# An antibody on the loops of threonylcarbamoyl-AMP synthase

The surface this antibody Fv covered on Thiomicrospira threonylcarbamoyl-AMP synthase was mostly loops, edged by helices and strands. It offered a stretch rich in charged side chains, an alanine-serine-leucine loop and a neighboring histidine-tyrosine pair.

Target sequence: MLPNLFAYPTEAVYGLGCDPLDESAVLAILKLKQRPVEKGLILVAADMTALAKFADVFNPQWSDRLLQAWSDTQRAVTWVVPKTQVCPVWISGQHNSVAVRVSHHPLVKQLAQTMPDGVMVSTSANPASLEPARSAAEVKHYFGEQLYCVAGELGGLAQPSEIWDAMSLSRLR

Starting antibody: VH: EVQLQQSGPELVQPGASVKISCKTSGYTFTDLLIHWVKQSHGKSLEWIGGISARSGAASYKQSFKDKATLTVDKSSSTAYMELNSLTSEDSAVYYCATNHLKYWGQGTLVTVSA VL: DILLTQSPAILSVSPGERVSFSCRASQSVRKDLHWFQQRINGSPRLLIEYASKLASGIPSRFSGSGSGTDFTLTINSVESEDIADYYCQQDFSDKPTFGSGTKLEIK

Predicted structure:
């Protein structure tokens, strides 16, 4: 039903997504973006339990903080969290951590839940250094007609997610 | 391996325009993101902007939005930068680069003479 | 914009000496910090990517370290061919920025 990789609306901008364990789909996304694998990618899920396969989200040192941030529907917050051994290098890049996010956007939740592990790759729909796409037409302009773009609406946030390091509690973006 | 060959030096008058070319080879052109970088004499490198060879969409540093125009020609695998309304402050070496600034052209000297 | 501050502006050393170049970012760039060499009349040449990864074809006397905001490029035994300007560059943000550069001179 869904192709192996696709564009979709998120809270603020369009994203590109696929199954994080599908290496060829992930590498295709990186190629579209001209993004080095070393930089890593974000994983998104409908809930924290799904993320636990790939990230140490239930560690008592930070789990309450993650849950509190992800309960706030007025913010989109991405946390950099130590990765599990299952998290592939084509997701984590050169890091011992992975960027993860729980989304409350209905379409993003639905799409993530269709993935085998309930977790979806999330990265902004734009080539590196260019502005993120904010419409299906802009996605089509960047990547061509052949890229499947899921129908839906942005979630009304003005900016992409904040990014924080769970271990140091410092803001990265 | 990507190779980038830039057009030769330009000597131009104030108020004129110049169009610098950057011909690529050794890689699929439509998969490239071409960056442009300015280096004034005795000064550091300054990113001007970048353009997707696939879509032709471009992004610019704010200070260059009214100065530079980036384009591509897929049929010749060539990227272009046009600089308009030239002043002496535009005299510099201009580079094209790609693959996250790993591959660089040889540079194009632009001299704006009074 | 992320500001990269390089210090010192000029390093003057004897052949065979160990030299270190400093780059400080105005905010964390994690490991998205790269080092370039530019010889007189040359294009920039990538030396180190992602803070510490030696680029292909670069001699092992070059190394890099750091993460976050503080980064170091090191030449453990300077050779005459290393006379050049050295720049750091970040691409953590969507718009790349460069440091002001450090000139290496040989006494």

Residues are numbered sequentially along each chain, not by an antibody scheme. All structures and outcomes here were computed, and none was measured. Each design was built on, and compared with, the baseline, meaning the best design so far.

## CDR-L3 and the flanking contacts

The first design, light-chain D94->E, was predicted to be neutral and was not kept. Both residues hydrogen-bonded to target S129 through their backbone. The longer glutamate also rested against that serine, with no evident gain.

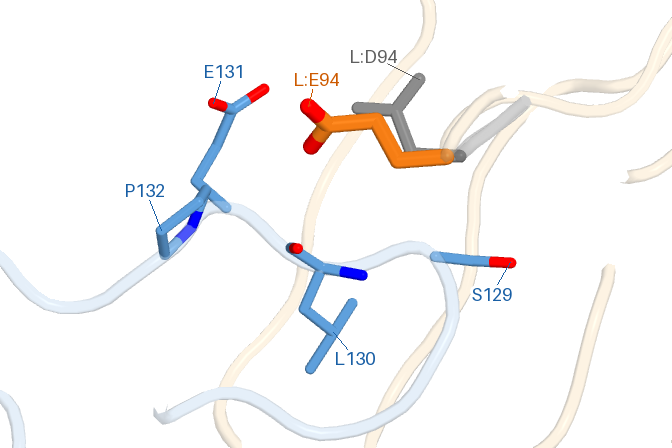
Light-chain D94->E near target S129, L130 and E131, with the old side chain gray, the new one orange and target residues blue. Only one of the repeated predictions is pictured each time, with dashes for its possible hydrogen bonds; the text goes by what most predictions agree on, which may be fewer bonds.

Combining heavy-chain A57->S with light-chain K53->R and D94->E gave a design more likely to bind, by the model. Heavy-chain S57 kept alanine's contact with target Y142 and added a hydrogen bond to target H141. Light-chain R53 preserved the salt bridge to target E38 while lying more closely against it, and E94 added a hydrogen bond to the target's S129 backbone. No single substitution could be credited, and all three entered the baseline.

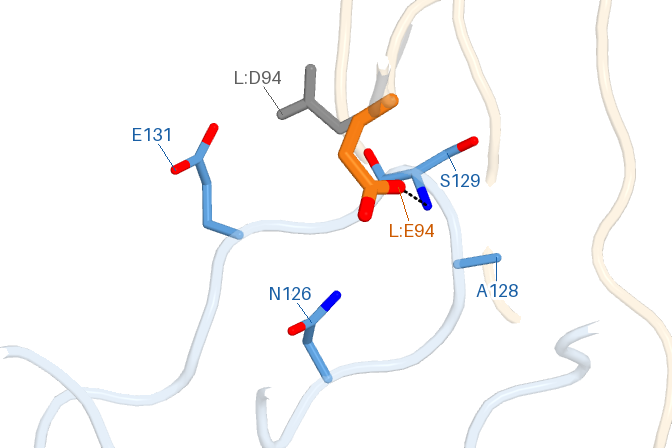
Light-chain D94->E beside target N126, A128, S129 and E131.

Light-chain E94->Y was predicted to be strongly deleterious. Glutamate had been hydrogen-bonded to target S129, whereas with tyrosine the model could not place the antibody reliably. A bulky, uncharged ring may have been a poor match for this polar loop.

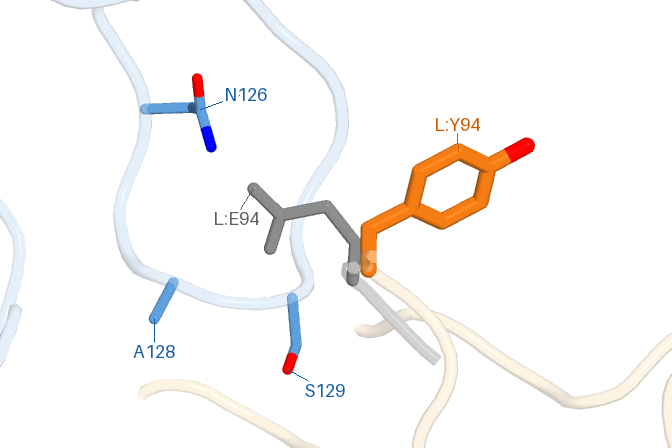
Light-chain E94->Y laid onto the earlier design's pose, near target N126, A128 and S129.

## CDR-L1 and the heavy-chain loops

With light-chain K31->F, the antibody was less likely to bind, by the model. Lysine had only grazed target Q94, while phenylalanine leaned on target H95. The new contact did not explain the decline, though a flexible, charged side chain may simply have suited this polar edge better.

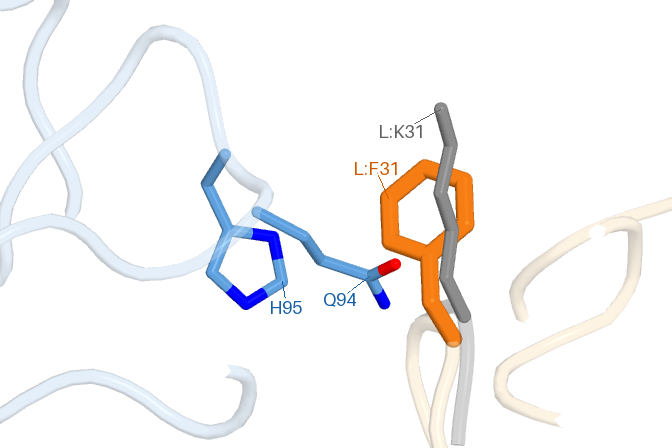
Light-chain K31->F with target Q94 and H95.

Heavy-chain L32->N came out neutral in the prediction, so the baseline stood. Leucine had no consistent partner, and asparagine just brushed target Q34. Nearby, heavy-chain L33 gained contact with target P127 and heavy-chain N99 hydrogen-bonded to target Q34, but heavy-chain H100 lost contact with target R35. These shifts apparently balanced out.

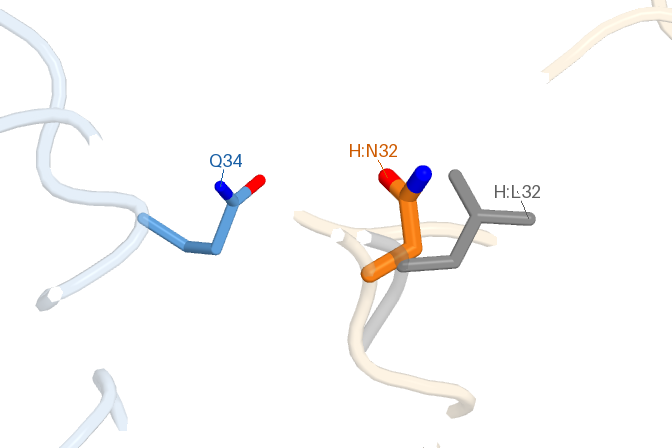
Heavy-chain L32->N beside target Q34.

A design carrying heavy-chain D31->Y, L33->T and S55->L was far less likely to bind, by the model. In the baseline, D31 had formed a salt bridge with target K31 and a backbone hydrogen bond to target Q34, L33 had touched target A128, and S55 had met target Y142. The variant yielded no dependable complex, leaving each substitution's share unclear.

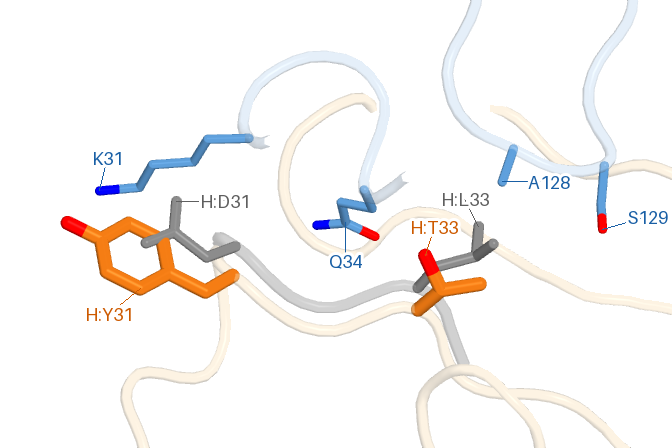
Heavy-chain D31->Y and L33->T laid onto the earlier design's pose, near target K31, Q34, A128 and S129.

On its own, heavy-chain S55->L was predicted to be deleterious. Leucine still met target Y142, and heavy-chain R54 gained a hydrogen bond to that tyrosine's backbone. However, heavy-chain S57 lost its contact with target Y142, H100 its contact with target R35, and D31 its salt bridge to target K31. The larger side chain may have nudged the heavy chain out of position.

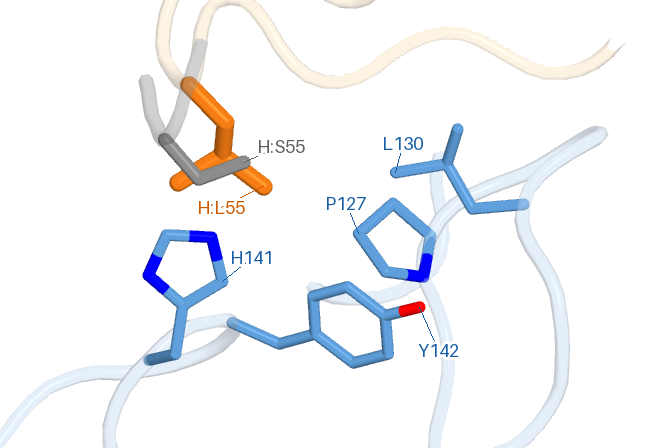
Heavy-chain S55->L among target P127, L130, H141 and Y142.

## Along the target's serine loop and charged stretch

Light-chain E94->M left the antibody much less likely to bind, by the model. No reliable binding arrangement emerged to replace glutamate's hydrogen bonding with target S129. Methionine is flexible and similar in length to glutamate, which suggested that polarity or charge mattered here beyond size.

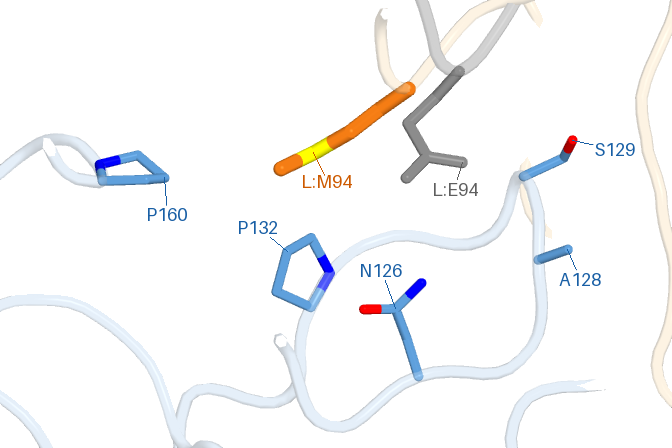
Light-chain E94->M near target N126, A128, S129, P132 and P160.

Heavy-chain R54->E, together with light-chain Y50->N and E94->L, was predicted to be severely deleterious. R54 had scarcely reached target Y142, but Y50 had spread across target P36, E38 and Q94, and E94 had held target S129. The variant's placement was too uncertain to read new contacts. Losing either the broad ring or the acidic group could have contributed.

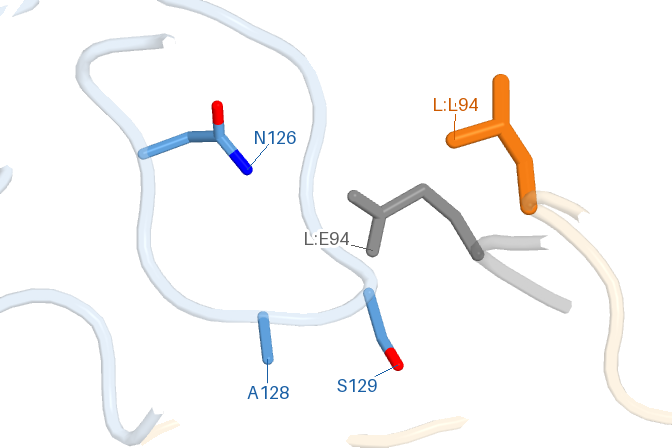
Light-chain E94->L laid onto the earlier design's pose, beside target N126, A128 and S129.

Heavy-chain D31->Y alone made binding less likely, by the model. The backbone hydrogen bond to target Q34 survived, and heavy-chain L33 gained contact with target L130. Tyrosine, however, could only lie against target K31, where aspartate had paired with its charge. A small acid seemed the better neighbor for that lysine.

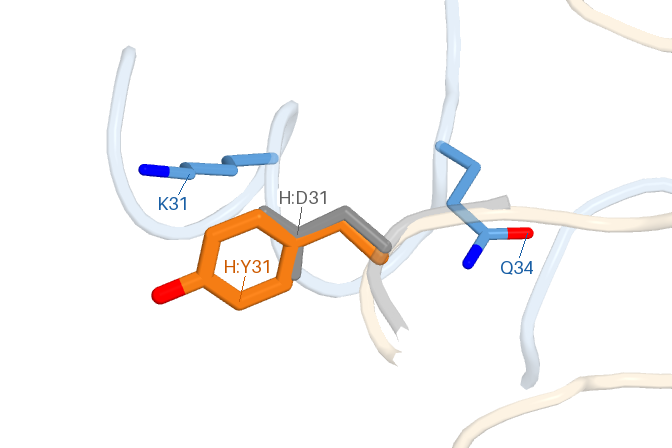
Heavy-chain D31->Y with target K31 and Q34.

For heavy-chain L32->M and R54->M plus light-chain K95->Y, the predicted effect was deleterious. M32 picked up a faint contact with target Q34, while M54 and Y95 gave up faint ones with target Y142 and E131, respectively. Heavy-chain S59 switched its hydrogen bond from the target's S129 backbone to that of E131. Light-chain E94 lost its hydrogen bonds to target S129 and sat near the like charge of target E131. That rearrangement plausibly hurt, though it could not be traced to one substitution.

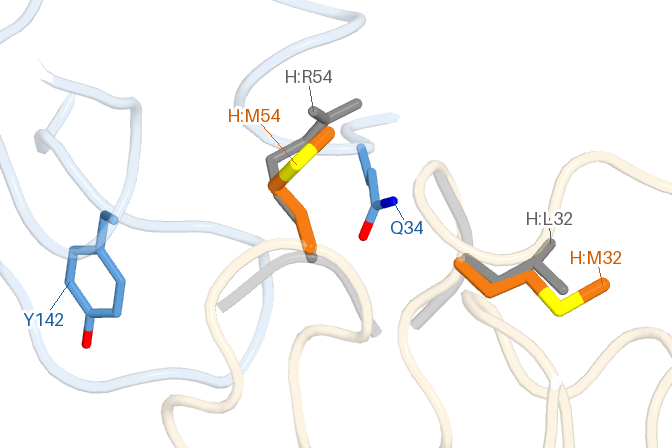
Heavy-chain R54->M and L32->M, with target Q34 and Y142.

Light-chain S93->D was predicted to be beneficial and joined the baseline. Neither serine nor aspartate made steady contact with the target. Next door, though, light-chain E94 gained a salt bridge to target R35 and a contact with target A128. The effect was probably indirect, with the new charge perhaps steering the glutamate toward the arginine.

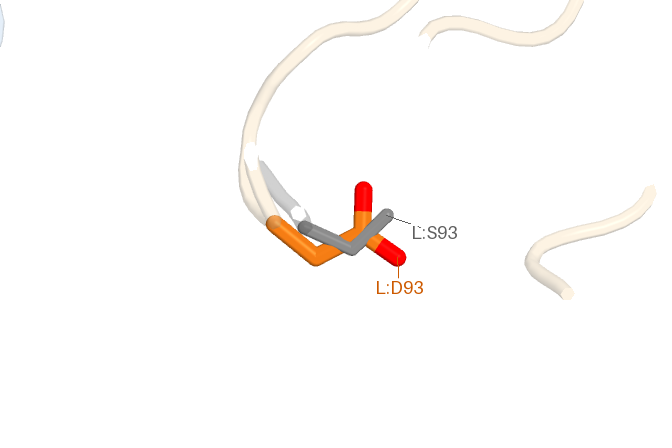
Light-chain S93->D, with no target residue close enough to be drawn.

## Side chains of CDR-L1, CDR-H2 and CDR-L3

The light-chain D32->W design was far less likely to bind, by the model. Aspartate had formed a salt bridge with target K39, which light-chain D91 also engaged. With tryptophan, the model found no convincing complex. The substitution removed a charge partner and added considerable bulk, and either might have been responsible.

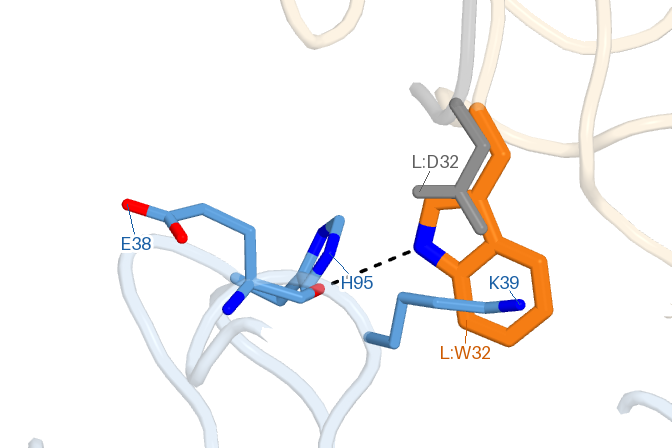
Light-chain D32->W near target E38, K39 and H95.

Light-chain R30->L registered as deleterious in the prediction. Arginine had lain against target V80, H95 and L172 while hydrogen-bonding to target H95 and S97. Leucine retained contact with H95 and L172, but it did not reach V80 and its side chain could form no hydrogen bonds. The site appeared to reward both length and a polar tip.

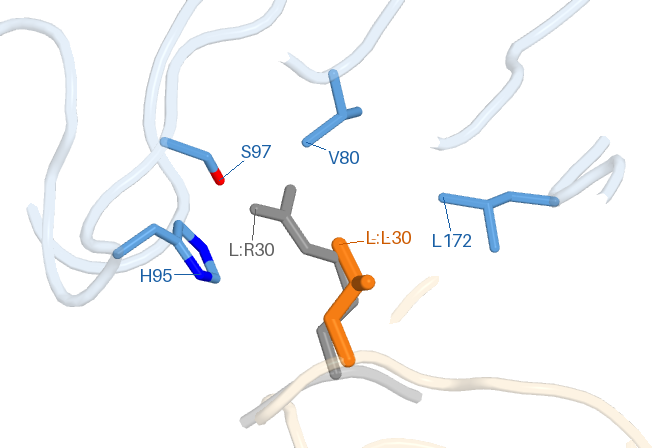
Light-chain R30->L among target V80, H95, S97 and L172.

Heavy-chain G50->V made the antibody more likely to bind, by the model, and was carried forward. Glycine had hardly touched target L130, whereas valine nestled against both target S129 and L130, probably filling an empty space. The gain came despite losing the salt bridge from heavy-chain D31 to target K31 and the hydrogen bond from heavy-chain S59 to the target's S129 backbone, so neither seemed essential.

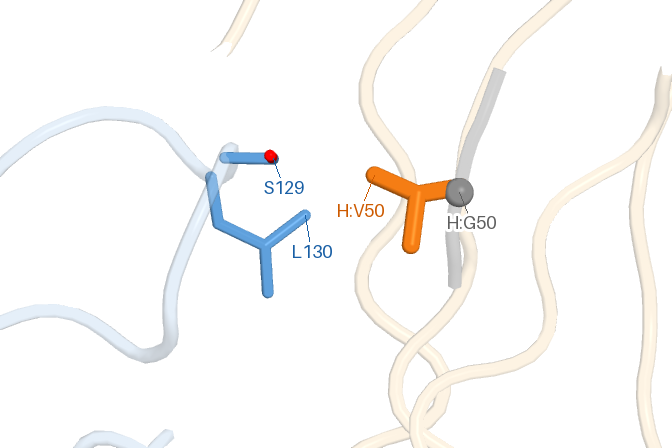
Heavy-chain G50->V with target S129 and L130.

Light-chain E94->L, this time alone, was predicted to be highly deleterious. By now, glutamate combined a salt bridge to target R35, contact with target A128 and hydrogen bonds to target S129. Leucine gave no trustworthy placement, echoing tyrosine and methionine and supporting a preference for an acid here.

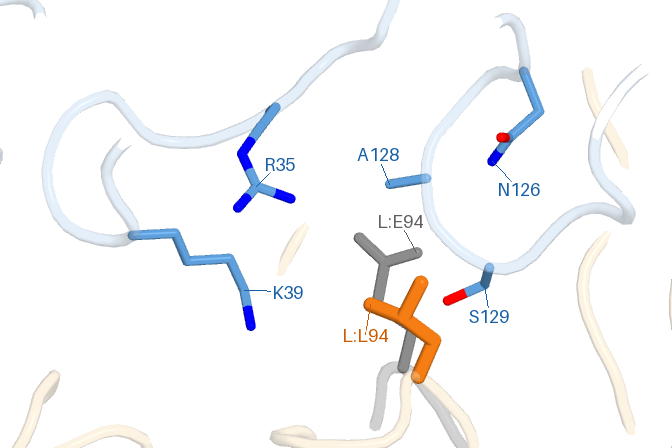
Light-chain E94->L laid onto the earlier design's pose, near target R35, K39, N126, A128 and S129.

## The whole interface

The best design overall carried heavy-chain G50->V and A57->S with light-chain K53->R, S93->D and D94->E. By the model, it was far more likely to bind than the starting antibody, and its interface was predicted with confidence.

Final antibody: VH: EVQLQQSGPELVQPGASVKISCKTSGYTFTDLLIHWVKQSHGKSLEWIGVISARSGSASYKQSFKDKATLTVDKSSSTAYMELNSLTSEDSAVYYCATNHLKYWGQGTLVTVSA VL: DILLTQSPAILSVSPGERVSFSCRASQSVRKDLHWFQQRINGSPRLLIEYASRLASGIPSRFSGSGSGTDFTLTINSVESEDIADYYCQQDFDEKPTFGSGTKLEIK

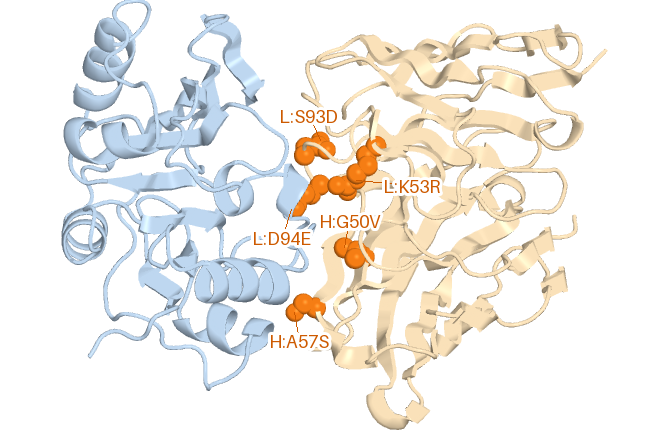
The final complex, with the target pale blue, the binder pale orange and side chains that differ from the start as orange spheres.

The predictions favored acids facing the target's basic residues: light-chain E94 at target R35 and S129, and light-chain D32 and D91 at target K39. Light-chain D93 appeared to help indirectly. They also favored a long, hydrogen-bonding arginine at light-chain 30, reaching target H95 and S97. Light-chain Y50 and R53 covered target E38, although their individual contributions were never isolated.

On the heavy chain, the model preferred a compact hydrophobic valine at position 50 against target L130, small serines at 55 and 57 beside target H141 and Y142 (the latter introduced only in combination), and aspartate over tyrosine at 31.

The changes to avoid, by these predictions, were swaps of charged or small polar interface residues for hydrophobic or aromatic ones, above all at light-chain 94 and 32. Added hydrophobic bulk was favored where it seemed to fill a gap next to a nonpolar target side chain.